# Nanobody design against the phosphocarrier protein HPr

HPr is a small phosphate carrier of the bacterial sugar phosphotransferase system, here from the Terrabacteria group. The nanobody's site is a short helix with exposed hydrophobic side chains and serines, together with the neighbouring loops and strands.

Target: MYTEKIVIKNKTGLHARPASELVELSSKFQSEIILMVEDDDEVNAKSIISVLSGGIMPDTEVLLQVEGTDEKEAGAALSEFLHNLPD

Starting nanobody: DVQLVESGGGLVQAGGSLRLSCAASGFGFSGHPLYWGRQAPGKGREWVSDIESENSEPYYASSVKGRFTISRDNAKNTLYLQMNNLKPEDTALYYCVKVIMGDDGGFERVWGQGTQVTVSS

Structure prediction before any mutation:
């Protein structure tokens, strides 16, 4: 399983366009892709509804968890995306 | 008027099953995303499960995966949650939620009043 702690640094957090782009990228991979937020909140990165319901704001620390046959490739891609979120 | 009316909650022993329903009105049901959320005593609201359309892949929180099944019936404007093998930690107010994009580019949610699920040990 690929895991990494990432702080969300873009202006809007994971809302609107960043949320849609996260879902589109995540859907390209076979692996399960989960973002955990400190207060037991879980977001499935393949569901736009889940991502939006998480309300992830700027400066939120998330734990990226990726598990599957392509987890190394997916983890690297998601890490790069989350570190370079558009404004 | 958008209305979301949940039903099917109640008191059940651990290991039991319940089926929740959410009757929706006042909007084009088949074109709108909906989800089930819950709020346990003393905790915040959490996402439980969603499904985009009748034939879409459903998504579940890890704590309920394999035990809960979401479905929707667009002909009846109804969202369902089948809950099996219930545990005391599933005790919560369960509500359905409609997602709406707001005028300022944000998103908003319309909440039902919820239906109480209480699981005794």
């Amino acid at each position: 399983m690929y895991t990494e702690k990432i702080v969300i640094k873009n202006k809007t957090g994971l809302h609107a366009r960043p949320a849609s782009e996260l879902v589109e990228l995540s859907s390209k991979f076979q692996s399960e892709i989960i973002l955990m937020v400190e207060d037991d909140d879980e977001v499935n990165a393949k569901s736009i509804i889940s991502v939006l319901s998480g309300g992830i704001m700027p400066d939120t620390e998330v734990l990226l968890q990726v598990e599957g046959t392509d987890e190394k490739e997916a983890g690297a891609a998601l890490s790069e995306f989350l570190h370079n979120l558009p404004d | 008027d958008v209305q979301l009316v949940e039903s099917g909650g109640g008191l059940v022993q651990a290991g039991g099953s319940l089926r929740l329903s959410c009757a929706a009105s006042g909007f084009g049901f088949s074109g709108h995303p909906l989800y089930w959320g819950r709020q346990a005593p003393g905790k915040g609201r959490e996402w439980v499960s969603d499904i985009e359309s009748e034939n879409s892949e459903p998504y579940y929180a890890s704590s309920v995966k394999g035990r809960f099944t979401i479905s929707r019936d667009n002909a009846k404007n109804t969202l369902y949650l089948q809950m099996n093998n219930l545990k005391p930690e599933d005790t919560a107010l369960y509500y359905c939620v409609k997602v709406i994009m707001g005028d300022d580019g944000g998103f908003e949610r319309v909440w039902g009043q919820g239906t109480q699920v209480t699981v005794s040990s």

All structures here are predicted, and every effect on binding is judged from the modelled interface rather than measured. Numbering is sequential along each chain and follows no antibody scheme.

At the start, the binder's Pro33, Tyr35 and Asp50 surround target Ile49, while its Trp47 and Phe107 also lie against the helix. Binder Ser62 hydrogen-bonds to target Glu42, and binder Lys65 forms a salt bridge with target Glu32. Each step mutates the best design so far, called the reference, and is compared with it.

Step 1. Arg109Thr shortens a CDR3 residue that only grazes target Ser53. The variant is a far poorer predicted binder and is set aside. It has no reliable placement on HPr, a loss that so light a contact does not explain.

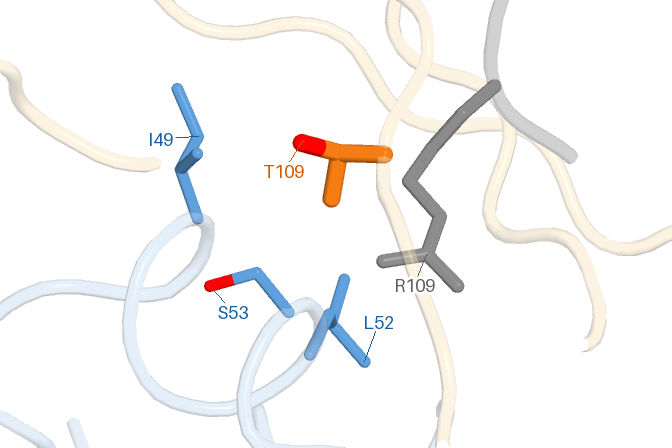
Arg109Thr, with the old side chain in gray, the new one in orange, and target Ile49, Leu52 and Ser53 in blue. Only one of the repeated predictions is pictured each time, with dashes for its possible hydrogen bonds; some don't hold up in repeat predictions, and the text doesn't count them.

Step 2. Tyr59Lys replaces a CDR2 residue that rests on target Lys46 and Ser47 and hydrogen-bonds to the Lys46 backbone. This gives a much poorer predicted binder, with no dependable pose. Lysine probably loses the ring's flat packing and brings a positive charge close to target Lys46.

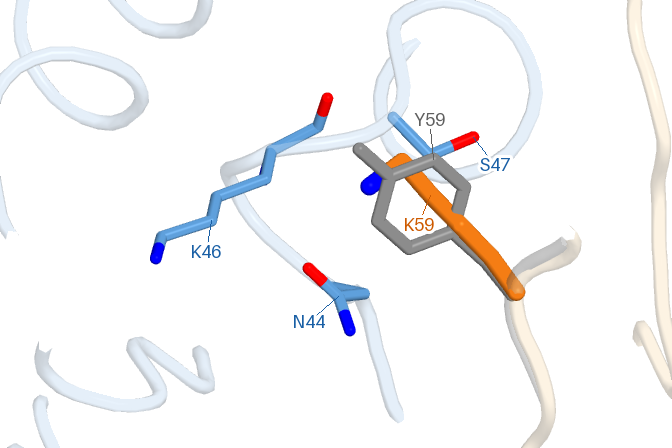
Tyr59Lys laid onto the reference pose, beside target Asn44, Lys46 and Ser47.

Step 3. Pro33Asn + Asp50Tyr changes CDR1 and CDR2 together. Both old residues touch target Ile49, and Asp50 also hydrogen-bonds to target Ser47. The double mutant is a far poorer predicted binder and cannot be placed with confidence. Tyrosine may crowd a tight polar site, but the two effects cannot be separated.

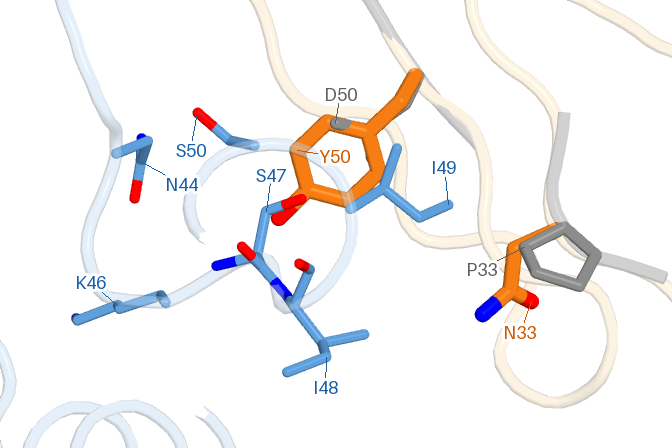
Pro33Asn + Asp50Tyr laid onto the reference pose, with target Asn44 and Lys46 through Ser50.

Step 4. Val99Leu lengthens a CDR3 residue that has no consistent contact with HPr. The result is a better predicted binder and becomes the reference. Leu99 reaches target Leu52, so the extra carbon probably extends the hydrophobic contact with the helix. Binder Trp47 also gains a backbone hydrogen bond to target Asp41.

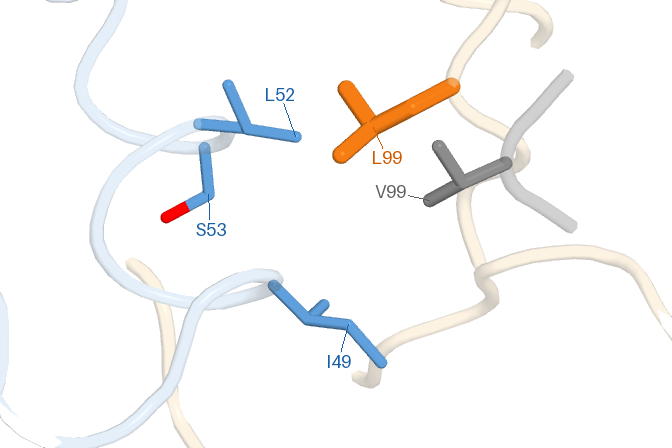
Val99Leu beside target Ile49, Leu52 and Ser53.

Step 5. Leu34Tyr enlarges a CDR1 residue in marginal contact with target Ile49. Predicted binding is about the same, and Leu34 stays. The tyrosine makes equally little contact, which suggests that its bulk is not directed at HPr.

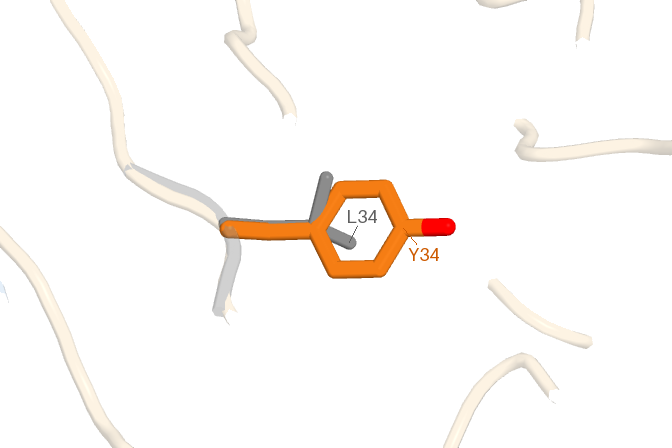
Leu34Tyr, with no target residue near enough to draw.

Step 6. Asp50Ser trims the CDR2 residue that touches target Ile49 and, in this reference, hydrogen-bonds to target Ser47 and the Ser50 backbone. The mutant is a far poorer predicted binder, without a trustworthy pose. A short, neutral serine probably cannot make both of the carboxylate's bonds.

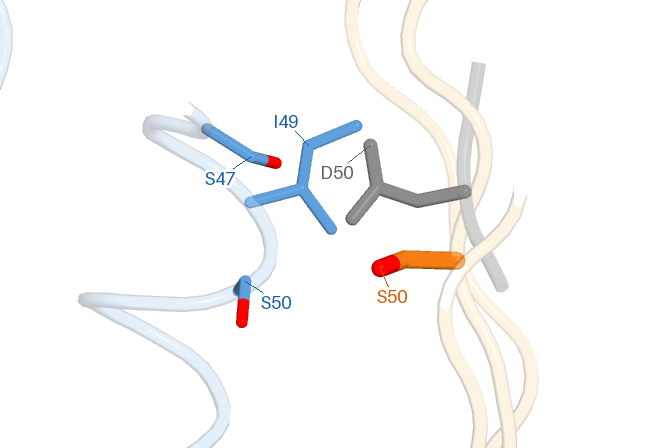
Asp50Ser beside target Ser47, Ile49 and Ser50.

Step 7. Pro33Tyr puts an aromatic ring in CDR1, where proline touches only target Ile49. It yields a better predicted binder and is carried forward with Leu99. Tyr33 lies across target Ile48, Ile49 and Leu52, likely burying more of the helix's hydrophobic face.

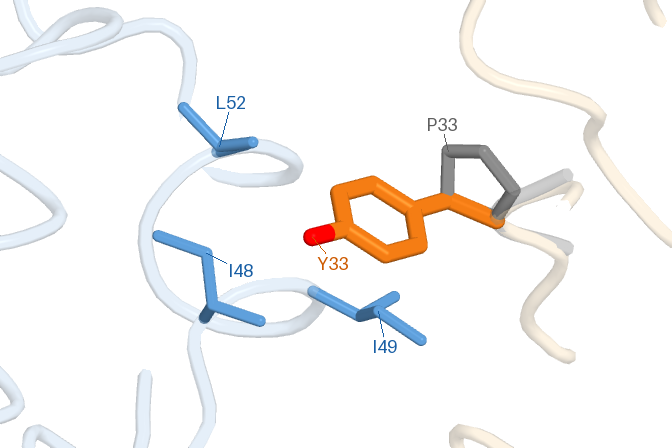
Pro33Tyr beside target Ile48, Ile49 and Leu52.

Step 8. Tyr33Arg + Leu34Ile replaces that ring on target Ile48, Ile49 and Leu52, along with its neighbour, which just brushes Ile49. The pair makes a poorer predicted binder and is dropped. Arg33 still meets target Ile49 and Leu52 but misses Ile48, while Ile34 remains marginal. A charged, flexible chain plausibly covers this patch less well, although Ile34 may contribute to the loss.

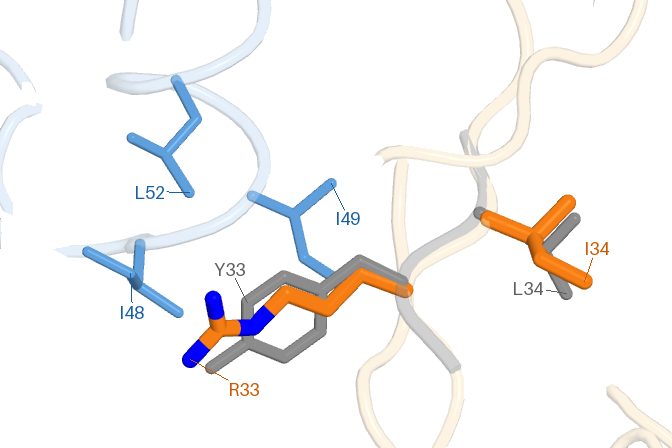
Tyr33Arg + Leu34Ile with target Ile48, Ile49 and Leu52.

Step 9. Asp104Gly removes a CDR3 side chain that scarcely reaches target His15. The variant is a comparable predicted binder, so the reference stands. Gly104 has no lasting contact with HPr, and the aspartate apparently adds little.

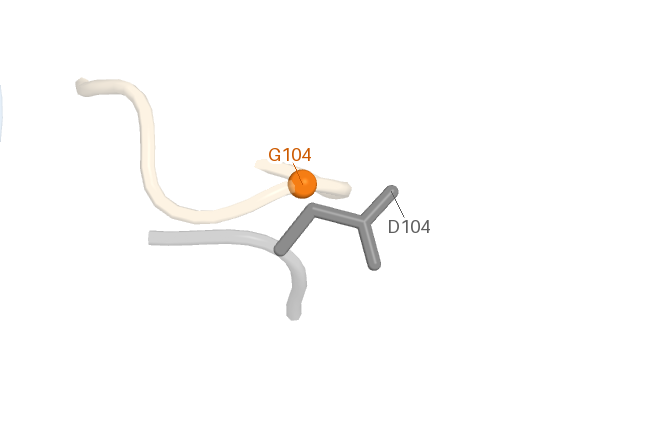
Asp104Gly, with no target residue in drawing range.

Step 10. Asp50Thr puts a branched hydroxyl side chain in place of the carboxylate that sits against target Ile49 and bonds to Ser47 and the Ser50 backbone. A far poorer predicted binder results, and its pose is uncertain. As with serine, a hydroxyl seems to lack the reach or charge needed here.

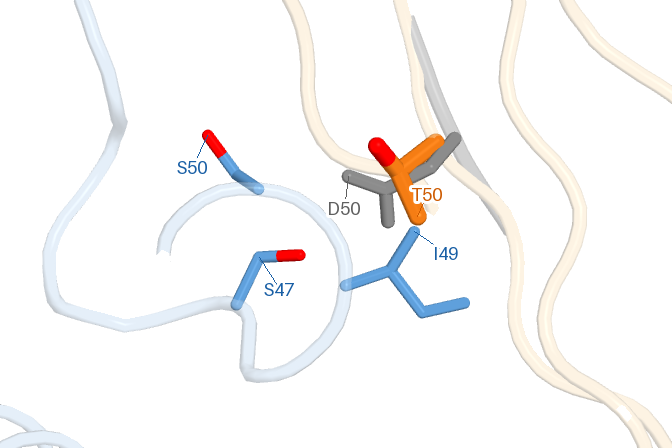
Asp50Thr laid onto the reference pose, with target Ser47, Ile49 and Ser50.

Step 11. Ile100Val shortens a CDR3 residue with no regular target contact. Predicted binding hardly moves, and Ile100 is retained. Val100 also stays off HPr, and although neighbouring Leu99 picks up target Ile49, this brings no clear benefit.

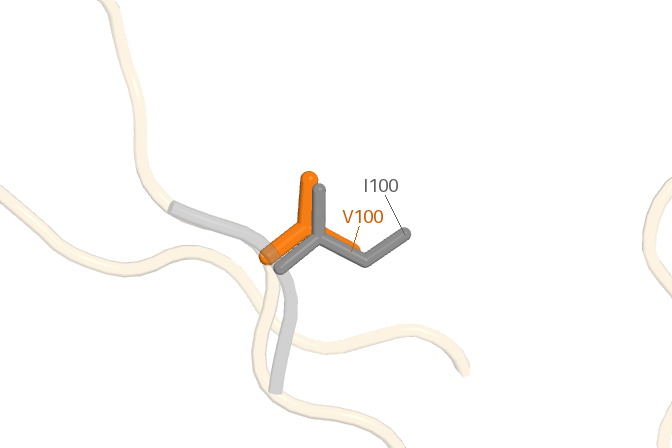
Ile100Val, with no target residue close enough to show.

Step 12. Tyr59Leu + Phe107Ser removes two aromatic rings. In CDR2, Tyr59 covers target Asn44, Lys46 and Ser47 and bonds to the Lys46 backbone; in CDR3, Phe107 contacts target Ala16 and Leu52. This design is a much poorer predicted binder, with no reliable docking position. Lost ring packing is the likely cause, but neither mutation can be blamed individually.

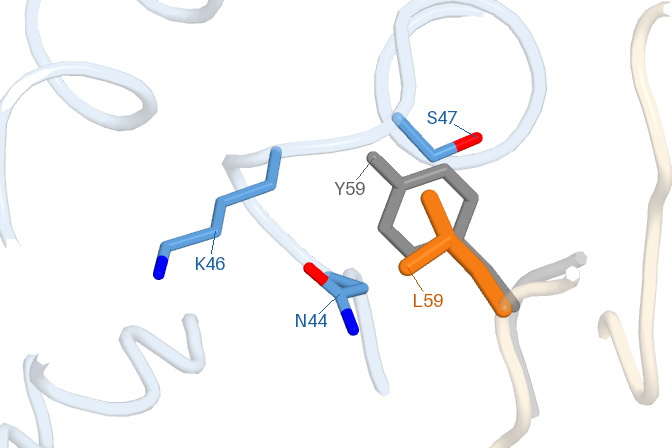
Tyr59Leu beside target Asn44, Lys46 and Ser47.

Step 13. Asp50His places an imidazole where aspartate touches target Ile49 and bonds to Ser47 and the Ser50 backbone. It is a far poorer predicted binder, and no convincing complex emerges. Since serine and threonine fare similarly, the site appears to need aspartate's compact, charged shape as well as its ability to hydrogen-bond.

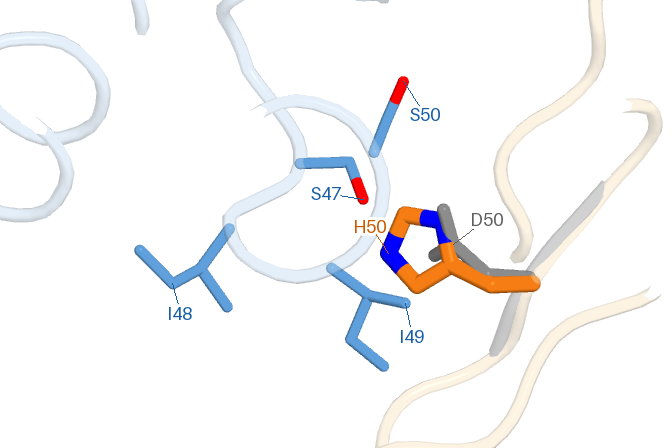
Asp50His laid onto the reference pose, with target Ser47, Ile48, Ile49 and Ser50.

Step 14. His32Asn + Gly106Ile alters a CDR1 residue without persistent target contact and a CDR3 glycine that skims target His15. Together they give a better predicted binder, the new reference. Ile106 now rests against target His15, while Asn32 stays out of the interface. Elsewhere, binder Leu99 gains contact with target Ile49, and binder Trp47 loses contact with target Val43. The packing on His15 is a plausible source of the gain, but neither mutation is tested alone.

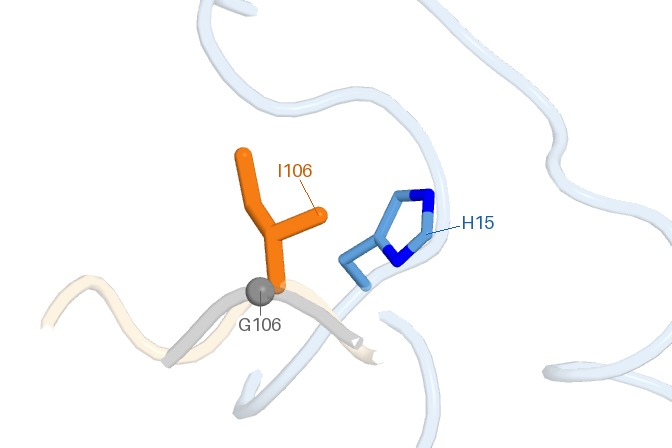
Gly106Ile beside target His15.

Step 15. Asp103Pro swaps a charge for a rigid ring at a CDR3 position with no stable contact to HPr. The variant is a similar predicted binder and is not kept. Pro103 does not engage the target either, which probably explains the tolerance.

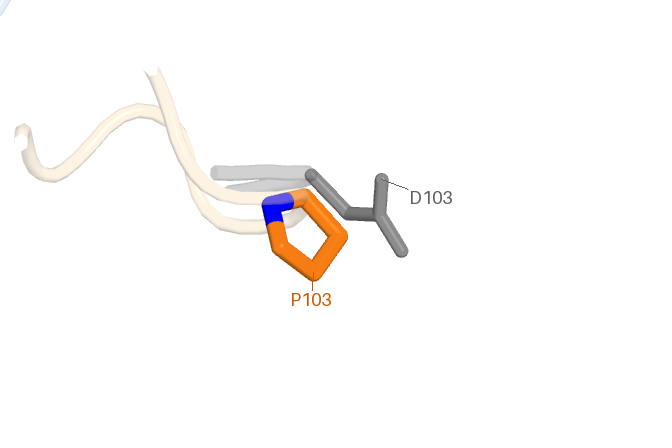
Asp103Pro, with no target residue near enough to appear.

Step 16. Tyr59Phe removes the hydroxyl from the CDR2 ring that lies on target Asn44, Lys46 and Ser47 and bonds to the Lys46 backbone. Predicted binding is essentially unchanged, and Tyr59 remains. Phe59 loses the hydrogen bond but keeps the packing. Alongside the lysine result, this suggests that the ring matters more than the hydroxyl.

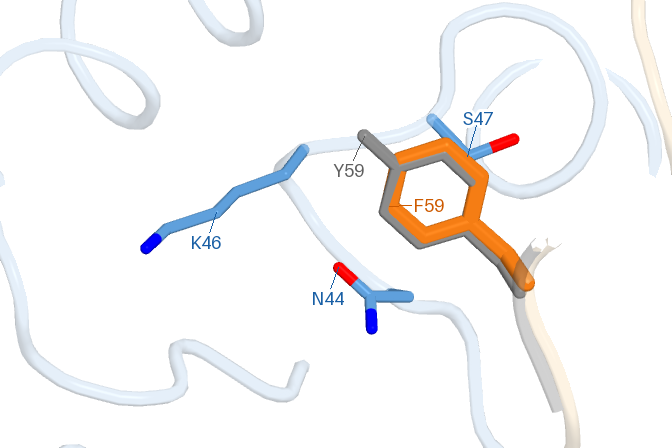
Tyr59Phe with target Asn44, Lys46 and Ser47.

Step 17. Tyr35Val + Arg109Ser shrinks a CDR1 ring lying on target Ile49 and Ser53, and a CDR3 arginine that now hydrogen-bonds to the Ser53 backbone. The outcome is a far poorer predicted binder whose placement is unresolved. Both sets of contacts may matter, though step 1 suggests that losing the arginine could be enough.

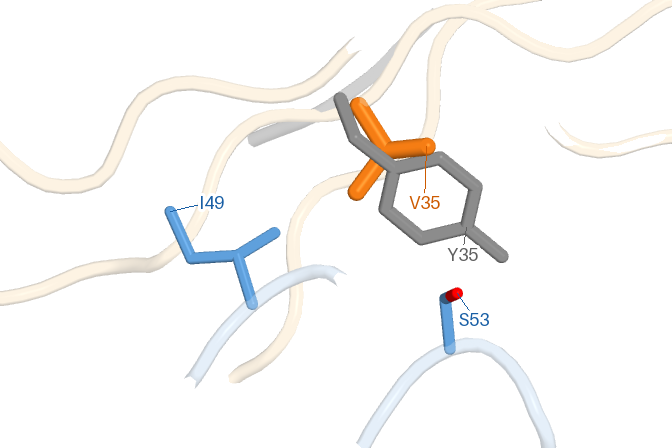
Tyr35Val laid onto the reference pose, with target Ile49 and Ser53.

The best design is the reference from step 14, carrying His32Asn + Pro33Tyr + Val99Leu + Gly106Ile. It is a far better predicted binder than the start, and its interface is modelled with confidence.

Final nanobody: DVQLVESGGGLVQAGGSLRLSCAASGFGFSGNYLYWGRQAPGKGREWVSDIESENSEPYYASSVKGRFTISRDNAKNTLYLQMNNLKPEDTALYYCVKLIMGDDGIFERVWGQGTQVTVSS

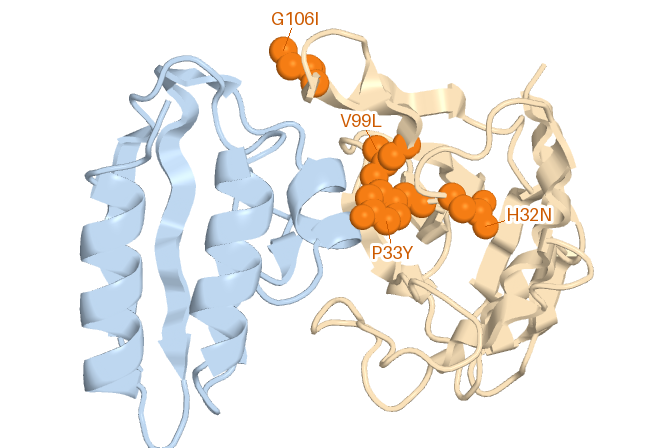
The final complex, with HPr in pale blue, the nanobody in pale orange, and side chains that differ from the start as orange spheres.

Against HPr, the predictions favor broad hydrophobic cover of target Ile48, Ile49 and Leu52. The binder supplies this with an aromatic ring at 33 and leucine at 99, alongside Tyr35 and Phe107. Isoleucine at 106, favored in combination with Asn32, extends the interface to target His15.

They also favor keeping aspartate at binder position 50 for target Ser47 and the Ser50 backbone, tyrosine or phenylalanine at 59 over target Lys46, and arginine at 109 near target Ser53. The framework contacts of Trp47, Ser62 and Lys65 persist but are untested by mutation. The changes to avoid are replacing binder Asp50, shortening Arg109, and trading interface rings for charged or smaller side chains. The single mutations tried at binder positions 34, 100, 103 and 104, which have little or no contact with HPr, leave predicted binding about where it is.